Designing a minibinder against mannan-binding lectin

The target is a mannan-binding lectin from Gadoidei, the cods and their relatives, and the sequence used here may be just one domain of it. Its site is a patch of strands and adjoining loops, with hydrophobic, polar and charged side chains side by side.

Target sequence: MNKNSISTNEEMLHGEFLKSLNGNYRAVFQIDSNLVIYGTTALWHTDTAQTTGVRLVLQDDGNLVMVTHKKSIVWNTETKDKQVSQRMRLTLTDAGYLEITRDGEKIWTSENSKGTKP

The starting design is a 94-residue minibinder: MREERIEELKREYTRRLAEEFGISEERAEVIVDAVADQAERGNEIALRREPDGSASVLLRADGEEIRFQPYPDPEEARRRVRLYQELMRLLREA

Backbone model:
Amino acid sequence: MNKNSISTNEEMLHGEFLKSLNGNYRAVFQIDSNLVIYGTTALWHTDTAQTTGVRLVLQDDGNLVMVTHKKSIVWNTETKDKQVSQRMRLTLTDAGYLEITRDGEKIWTSENSKGTKP
Amino acid sequence: MREERIEELKREYTRRLAEEFGISEERAEVIVDAVADQAERGNEIALRREPDGSASVLLRADGEEIRFQPYPDPEEARRRVRLYQELMRLLREA
């Protein structure tokens, strides 16, 4: 069924999406490799449509990364920490933004970040 | 055989996508692989005209419609959807 989040070391592949619990928003990892949050229109995106990114991974080091088949990073949140956590969560909220929590504490939000293309 | 036909189709459509839309073959290959994966999952790709005159490529999966990619030029969206749908049909028939 539709989910609003992924957890530690889980991935999103092309065409997969998160859906907010209120049903108003979707975060889509598109076949053009862009990651886009939609309400009625596009609200936010990673601007990775020109890349060859193939998977989005929420790593246990706290970083959300988009990588190629060659394991190159094309985009990430720069939220890596030295301590690993088995309680990472990426959530699409009912306010229409993505949020990363580590052990229940918010460490990143799309509300004030576009992430980084290295 | 079926595997050879699938690979031939992917190569053909990678070249067509790259040439028709002016993107690298590496980029086109990623898209073609993603489209083929949607065909394997039993999903559909469709076109939707938007209220502002643009068009979007949609994925239909599990009773949901997901906007994949908006295009300001609806003719470009039509060309992409036609190409993706043709590939998906051929892959399913292979």

The binder lays its second helix against target H14, I31, D32 and Q50 to V54, while its second and third strands meet target G15, F17, K19, R26, V28, Q30, Y38 and T40. All structures here are generated by models, and every effect on binding is predicted from them rather than measured. Each round mutates the incumbent, meaning the best design so far, and is judged against it.

Round 1 changes E to K at position 26, in the second helix, and P to E at position 70, in the third strand. The pair is predicted to be worse than the starting design. Binder E26 rests against target T52 and binder P70 only grazes target Y38, but the mutant cannot be placed with confidence. Either the charge reversal or the replacement of the rigid proline could be responsible.

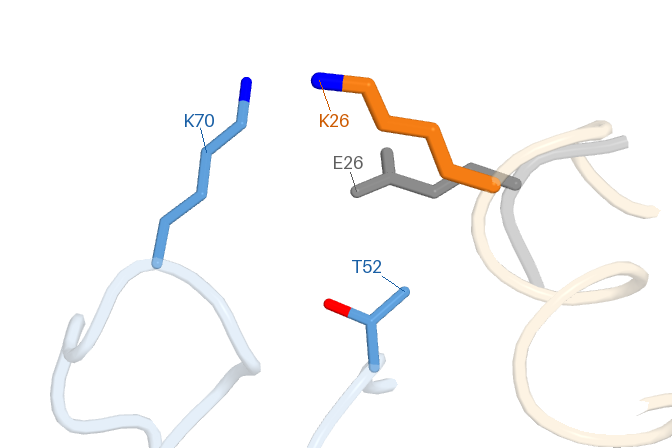
E26K beside target T52 and K70, with the old side chain in gray, the new one in orange and target residues in blue. Each close-up shows one of several predicted models, with close polar atoms joined by dashes; a bond that most other predictions lack is treated as absent in the text.

Round 2 changes Q to N at position 38, in the second helix, and Q to G at position 69, in the third strand. Together they strengthen predicted binding and give a new incumbent. The shorter amide of binder N38 keeps the hydrogen bond to the backbone of target H14. Binder G69 gives up the glutamine's bond to target D32 and just brushes target Y38. Binder R27 and R41 gain bonds to the backbones of target Q50 and H14, respectively, while binder F68 loses its backbone bond to target Q30. The interface may be settling differently, but neither mutation can be credited alone.

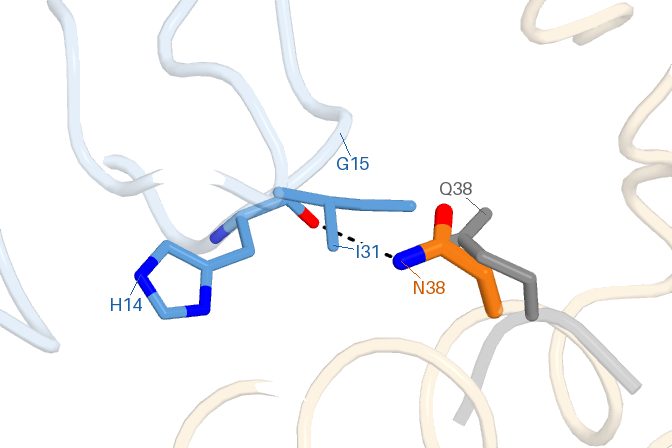
Q38N with target H14, G15 and I31.

In round 3, once R to L at position 41 is introduced, the design is expected to be a much weaker binder. From the second helix, binder R41 bonds to the backbone of target H14 and forms a salt bridge with target E16. Leucine's side chain can do neither, which probably explains why no reliable pose emerges.

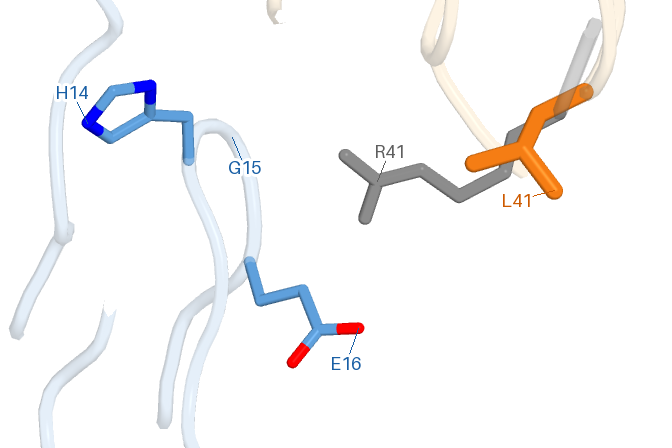
R41L with target H14, G15 and E16.

Round 4 changes I to G at position 66 and R to Q at position 67, both in the third strand. This form is predicted to grip the target far less tightly. Binder I66 lies against target F17 and V28, whereas glycine scarcely reaches V28. Binder Q67 touches target Y38 but lacks the hydrogen bonds that R67 makes to target Y38 and T40. Binder R27 also loses its bond to the backbone of target Q50, and binder F68 its contact with target Q30. Hydrophobic cover and polar bonds go together, so I cannot apportion the cost.

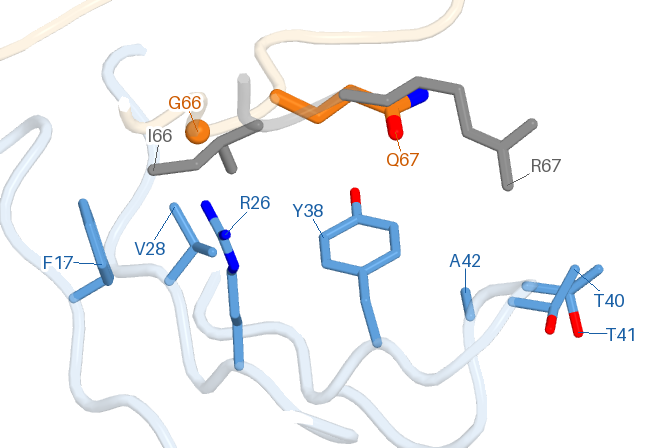
I66G and R67Q with target F17, V28, Y38 and T40.

Round 5 changes R to P at position 27, in the second helix. Set against the incumbent, it is computed to be better, and it takes over. The arginine hydrogen-bonds to target Q50; the proline instead nestles against target Q50, T51 and T52. Binder I23 now reaches target Q50, binder I31 meets target D32, and binder R80 supplies a new hydrogen bond to target Q50. Proline is usually awkward in a helix, but here its compact ring seems to let the neighbours approach the target loop.

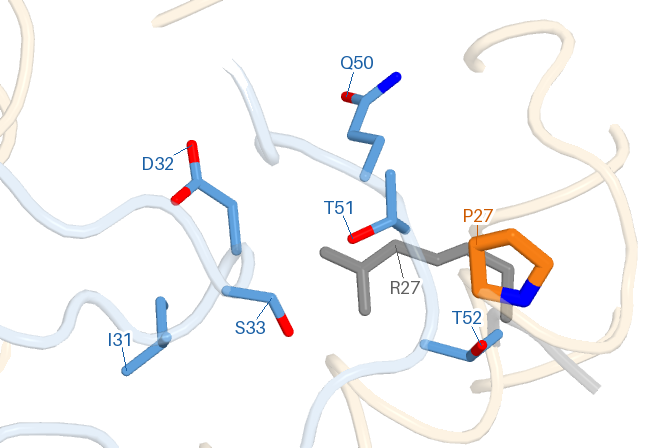
R27P with target D32, Q50, T51 and T52.

In round 6, L to Q at position 59, in the second strand, greatly weakens predicted binding. Binder L59 sits over target G15. The glutamine keeps that contact and adds a hydrogen bond to its backbone, and binder I66 picks up target R26, so the contacts do not explain the loss. Perhaps burying a polar amide here costs more than its bond repays.

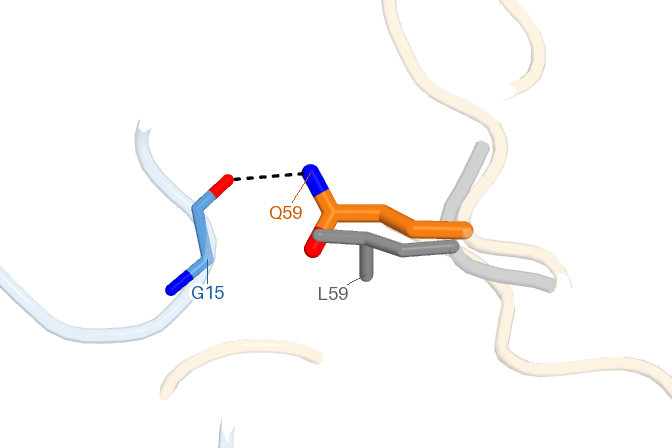
L59Q with target G15.

Round 7 introduces E to H at position 64, in the third strand, and the model makes this a far weaker binder. Binder E64 lies against target F17 and forms salt bridges with target K19 and R26. Histidine offers those basic residues no negative charge, a likely reason the mutant has no dependable pose.

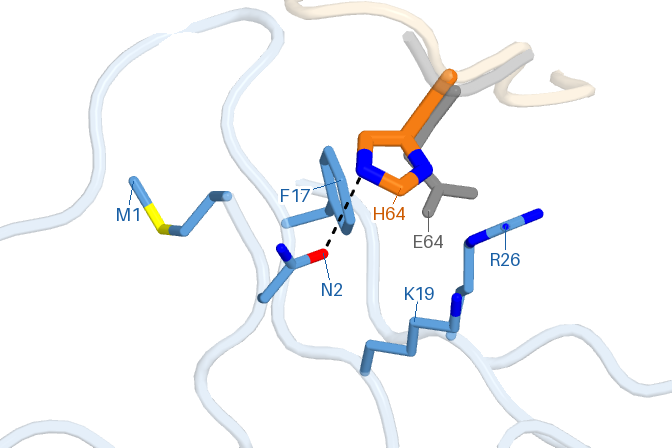
E64H with target F17, K19 and R26.

Round 8 changes E to Q at position 64, and this form is expected to hold the target less tightly. Binder Q64 makes no persistent contact, losing target F17 along with the salt bridges to target K19 and R26. Since glutamine is nearly the same shape as glutamate, the charge appears to be what matters.

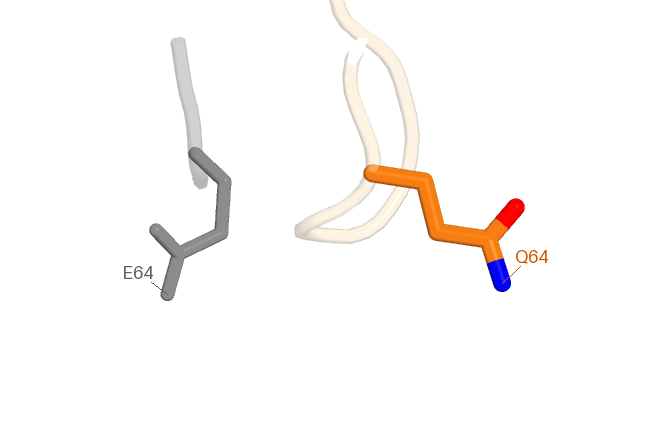
E64Q, with the old binder laid onto the new pose and no target residue close enough to draw.

Round 9 changes P to H at position 27, which is predicted to be worse than the incumbent. Binder H27 still touches target Q50 and T52, but not T51. The contacts that arrive with proline also disappear: binder I23 and R80 leave target Q50, and binder I31 leaves target D32. Like arginine, histidine may be too bulky for the closer fit.

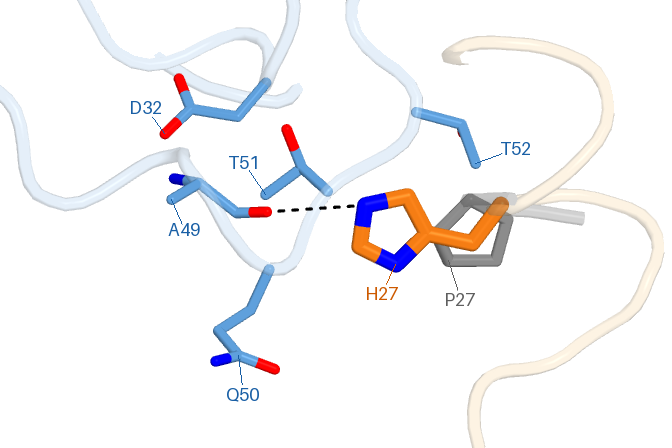
P27H with target D32, Q50, T51 and T52.

In round 10, L to T at position 59 sharply reduces computed binding. Binder L59 reaches target G15, but threonine has no lasting contact. A glycine has no side chain to meet the binder halfway, and threonine is probably too short and polar to cover it.

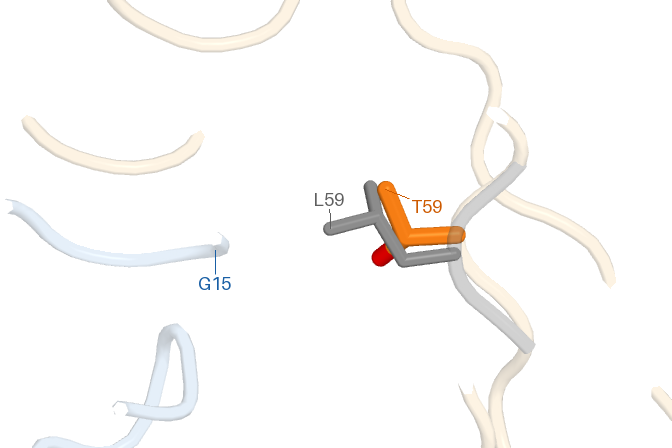
L59T with target G15.

Once round 11 introduces A to I at position 34, in the second helix, the design is predicted to bind much more weakly. Binder A34 fits against target H14 and I31. The mutant adopts a different pose, with binder I34 against target N24, Y25, R26, Y38 and G39. I infer that the original space cannot take a branched side chain, and that these new contacts reflect displacement.

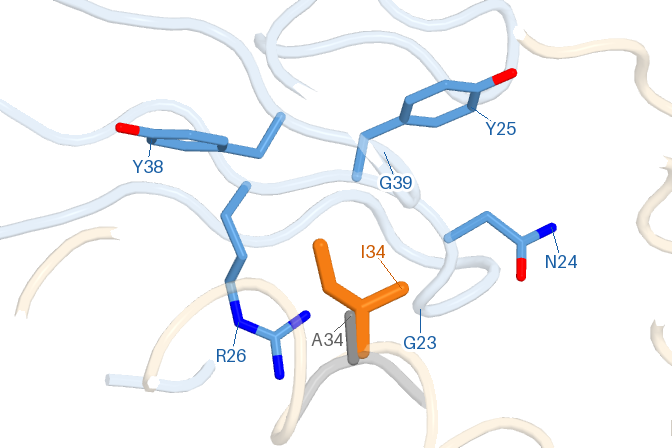
A34I with target N24, Y25, R26, Y38 and G39, the old binder laid onto the new pose.

Round 12 changes L to S at position 59, a form modelled to grip far less tightly. Binder S59 no longer holds target G15, and farther away binder I23 and I31 lose target Q50 and D32. Taken with glutamine and threonine, this suggests the position needs both reach and hydrophobicity.

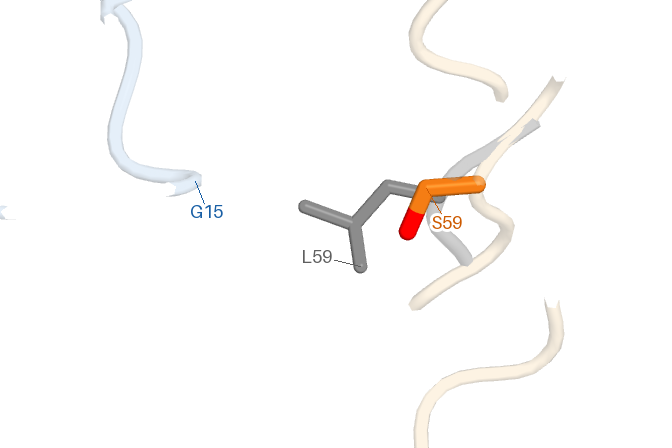
L59S with target G15.

Round 13 changes I to Y at position 45, in the first strand, and R to I at position 67. The prediction is far worse than for the incumbent. Binder I45 only skims target I31, while binder R67 bonds to the backbone of target T40; the mutant has no trustworthy pose. A crowding tyrosine, a lost hydrogen bond or both could account for it.

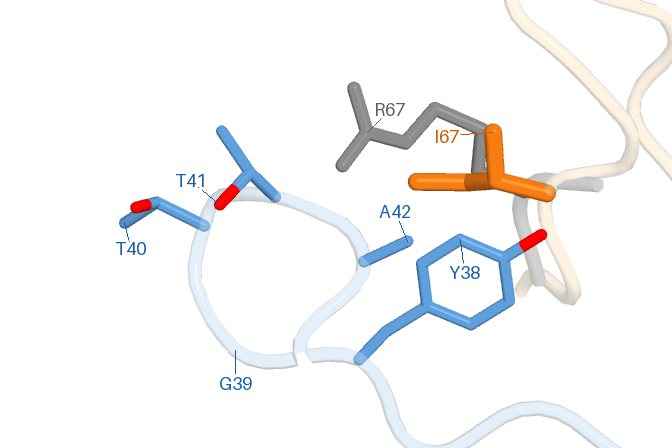
R67I with target Y38, G39 and T40, the variant laid onto the earlier design's pose.

In round 14, V to Q at position 30, in the second helix, greatly weakens predicted binding. Binder V30 sits against target T52 and V54, and with glutamine the complex cannot be modelled confidently. A longer, polar side chain presumably suits this small nonpolar surface poorly.

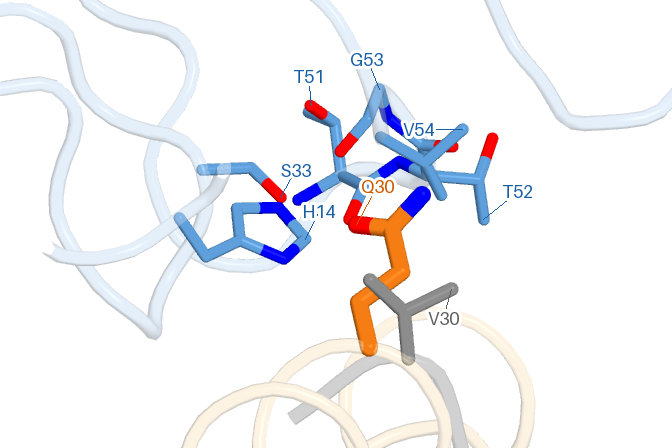
V30Q with target T52 and V54, the variant laid onto the earlier design's pose.

With F to Q at position 68, in the third strand, the round 15 design is predicted to be a much tighter binder and becomes the incumbent. Binder F68 leans on target Q30 and I31. Glutamine keeps both contacts, adds a hydrogen bond to the backbone of target I31, and restores the bond from its own backbone to target Q30. Binder G69 also bonds through its backbone to target Q30, and binder R67 gains the backbone of target G39. The slimmer, polar side chain seems to let this strand seat against groups that phenylalanine cannot satisfy. The gain comes even though binder R41 loses its salt bridge to target E16.

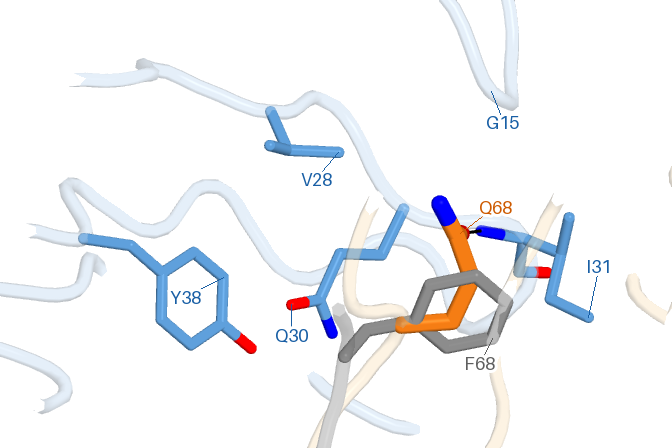
F68Q with target Q30, I31 and Y38.

Round 16 changes A to L at position 34 and R to Y at position 41. This form is expected to grip far less tightly. Binder A34 fits against target H14 and I31, and binder R41 bonds to the H14 backbone, but the mutant yields no convincing pose. Both positions have already proved sensitive alone, so either mutation might suffice.

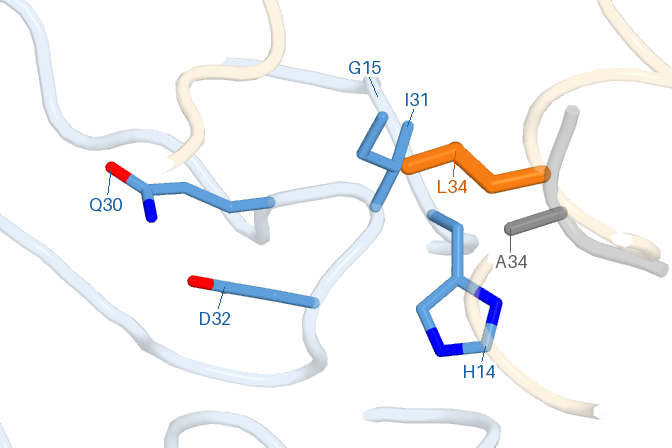
A34L with target H14 and I31, the variant laid onto the earlier design's pose.

Round 17 changes R to H at position 41, and is computed to be far worse than the incumbent. Binder H41 loses the bond to the backbone of target H14 and finds no stable replacement. Binder N38 loses its bond there too, and binder E64 its salt bridge to target K19. The incumbent already lacks the bridge to target E16, so arginine's value probably lies in reaching the target backbone with a hydrogen-bond donor.

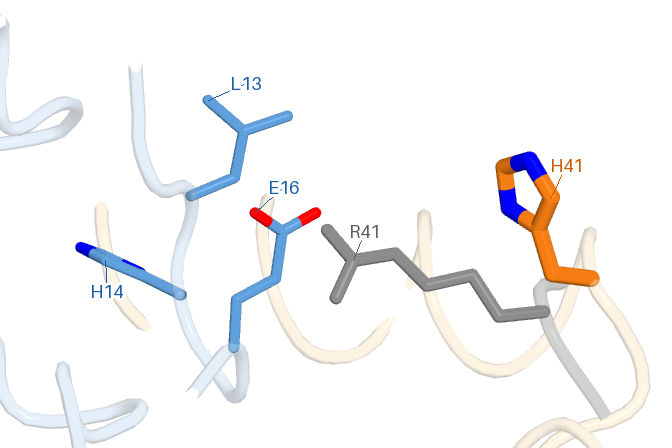
R41H with target L13, H14 and E16.

In round 18, R to K at position 67 leaves predicted binding essentially unchanged, and the incumbent stays. Like arginine, binder K67 lies against target Y38 and bonds to the backbone of target T40, though it misses target G39. A long, basic side chain appears to be enough.

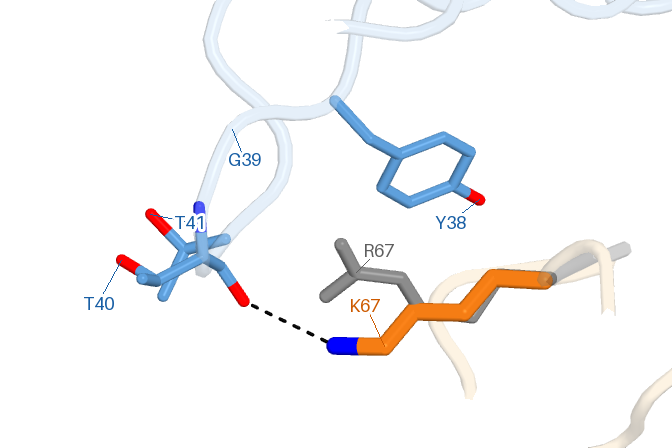
R67K with target Y38, G39 and T40.

Once round 19 introduces I to V at position 31 and R to F at position 41, both in the second helix, the design is predicted to be a much weaker binder. Binder I31 touches target D32 and binder R41 bonds to target H14, but no pose for the mutant is secure. Losing the arginine could explain this by itself, so the valine's effect remains unknown.

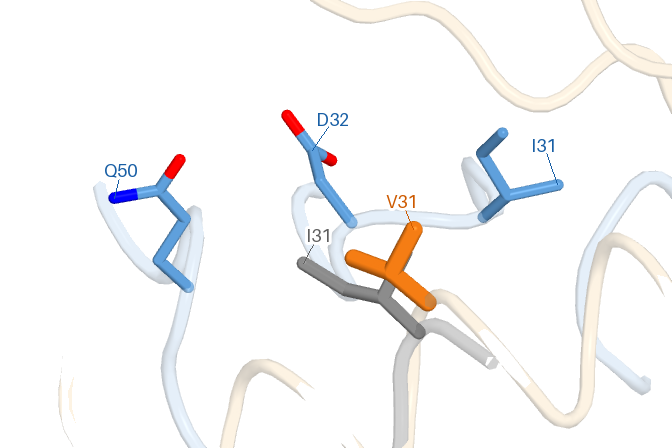
I31V with target I31, D32 and Q50, the variant laid onto the earlier design's pose.

The best design is the one from round 15, carrying R to P at position 27, Q to N at position 38, F to Q at position 68 and Q to G at position 69. It is predicted to bind far better than the start, with a confidently modelled interface.

Final sequence: MREERIEELKREYTRRLAEEFGISEEPAEVIVDAVADNAERGNEIALRREPDGSASVLLRADGEEIRQGPYPDPEEARRRVRLYQELMRLLREA

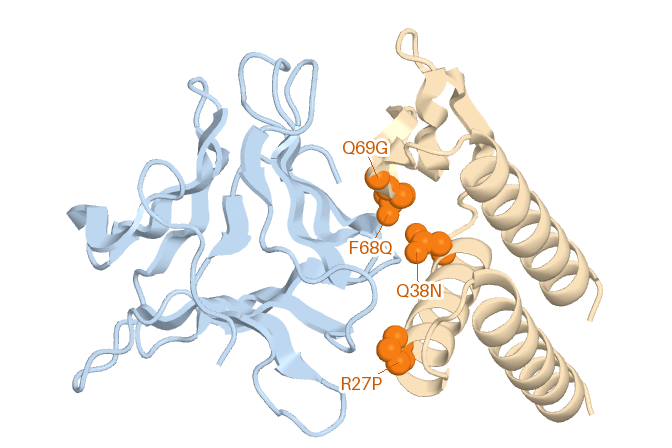
The final complex, with the target in pale blue, the binder in pale orange and the side chains that differ from the start as orange spheres.

Along the binder's second helix, the predictions favor compact side chains: proline at 27 against target Q50 to T52, valine at 30 against target T52 and V54, and alanine at 34 against target H14 and I31. The helix is then tied to the backbone of target H14 by arginine at 41, with asparagine at 38 alongside, although that asparagine and glycine 69 are supported only as a pair.

On the binder's strands, they favor leucine at 59 over target G15, a negative charge at 64 facing target K19 and R26, arginine or lysine at 67 reaching the backbone of target T40, and glutamine over phenylalanine at 68, beside target Q30 and I31. Isoleucine at 66 covers target F17 and V28, though it is never tested alone. The things to avoid are added bulk at 27 and 34, polar side chains at 30 and 59, a neutral residue at 64 and replacing the arginine at 41.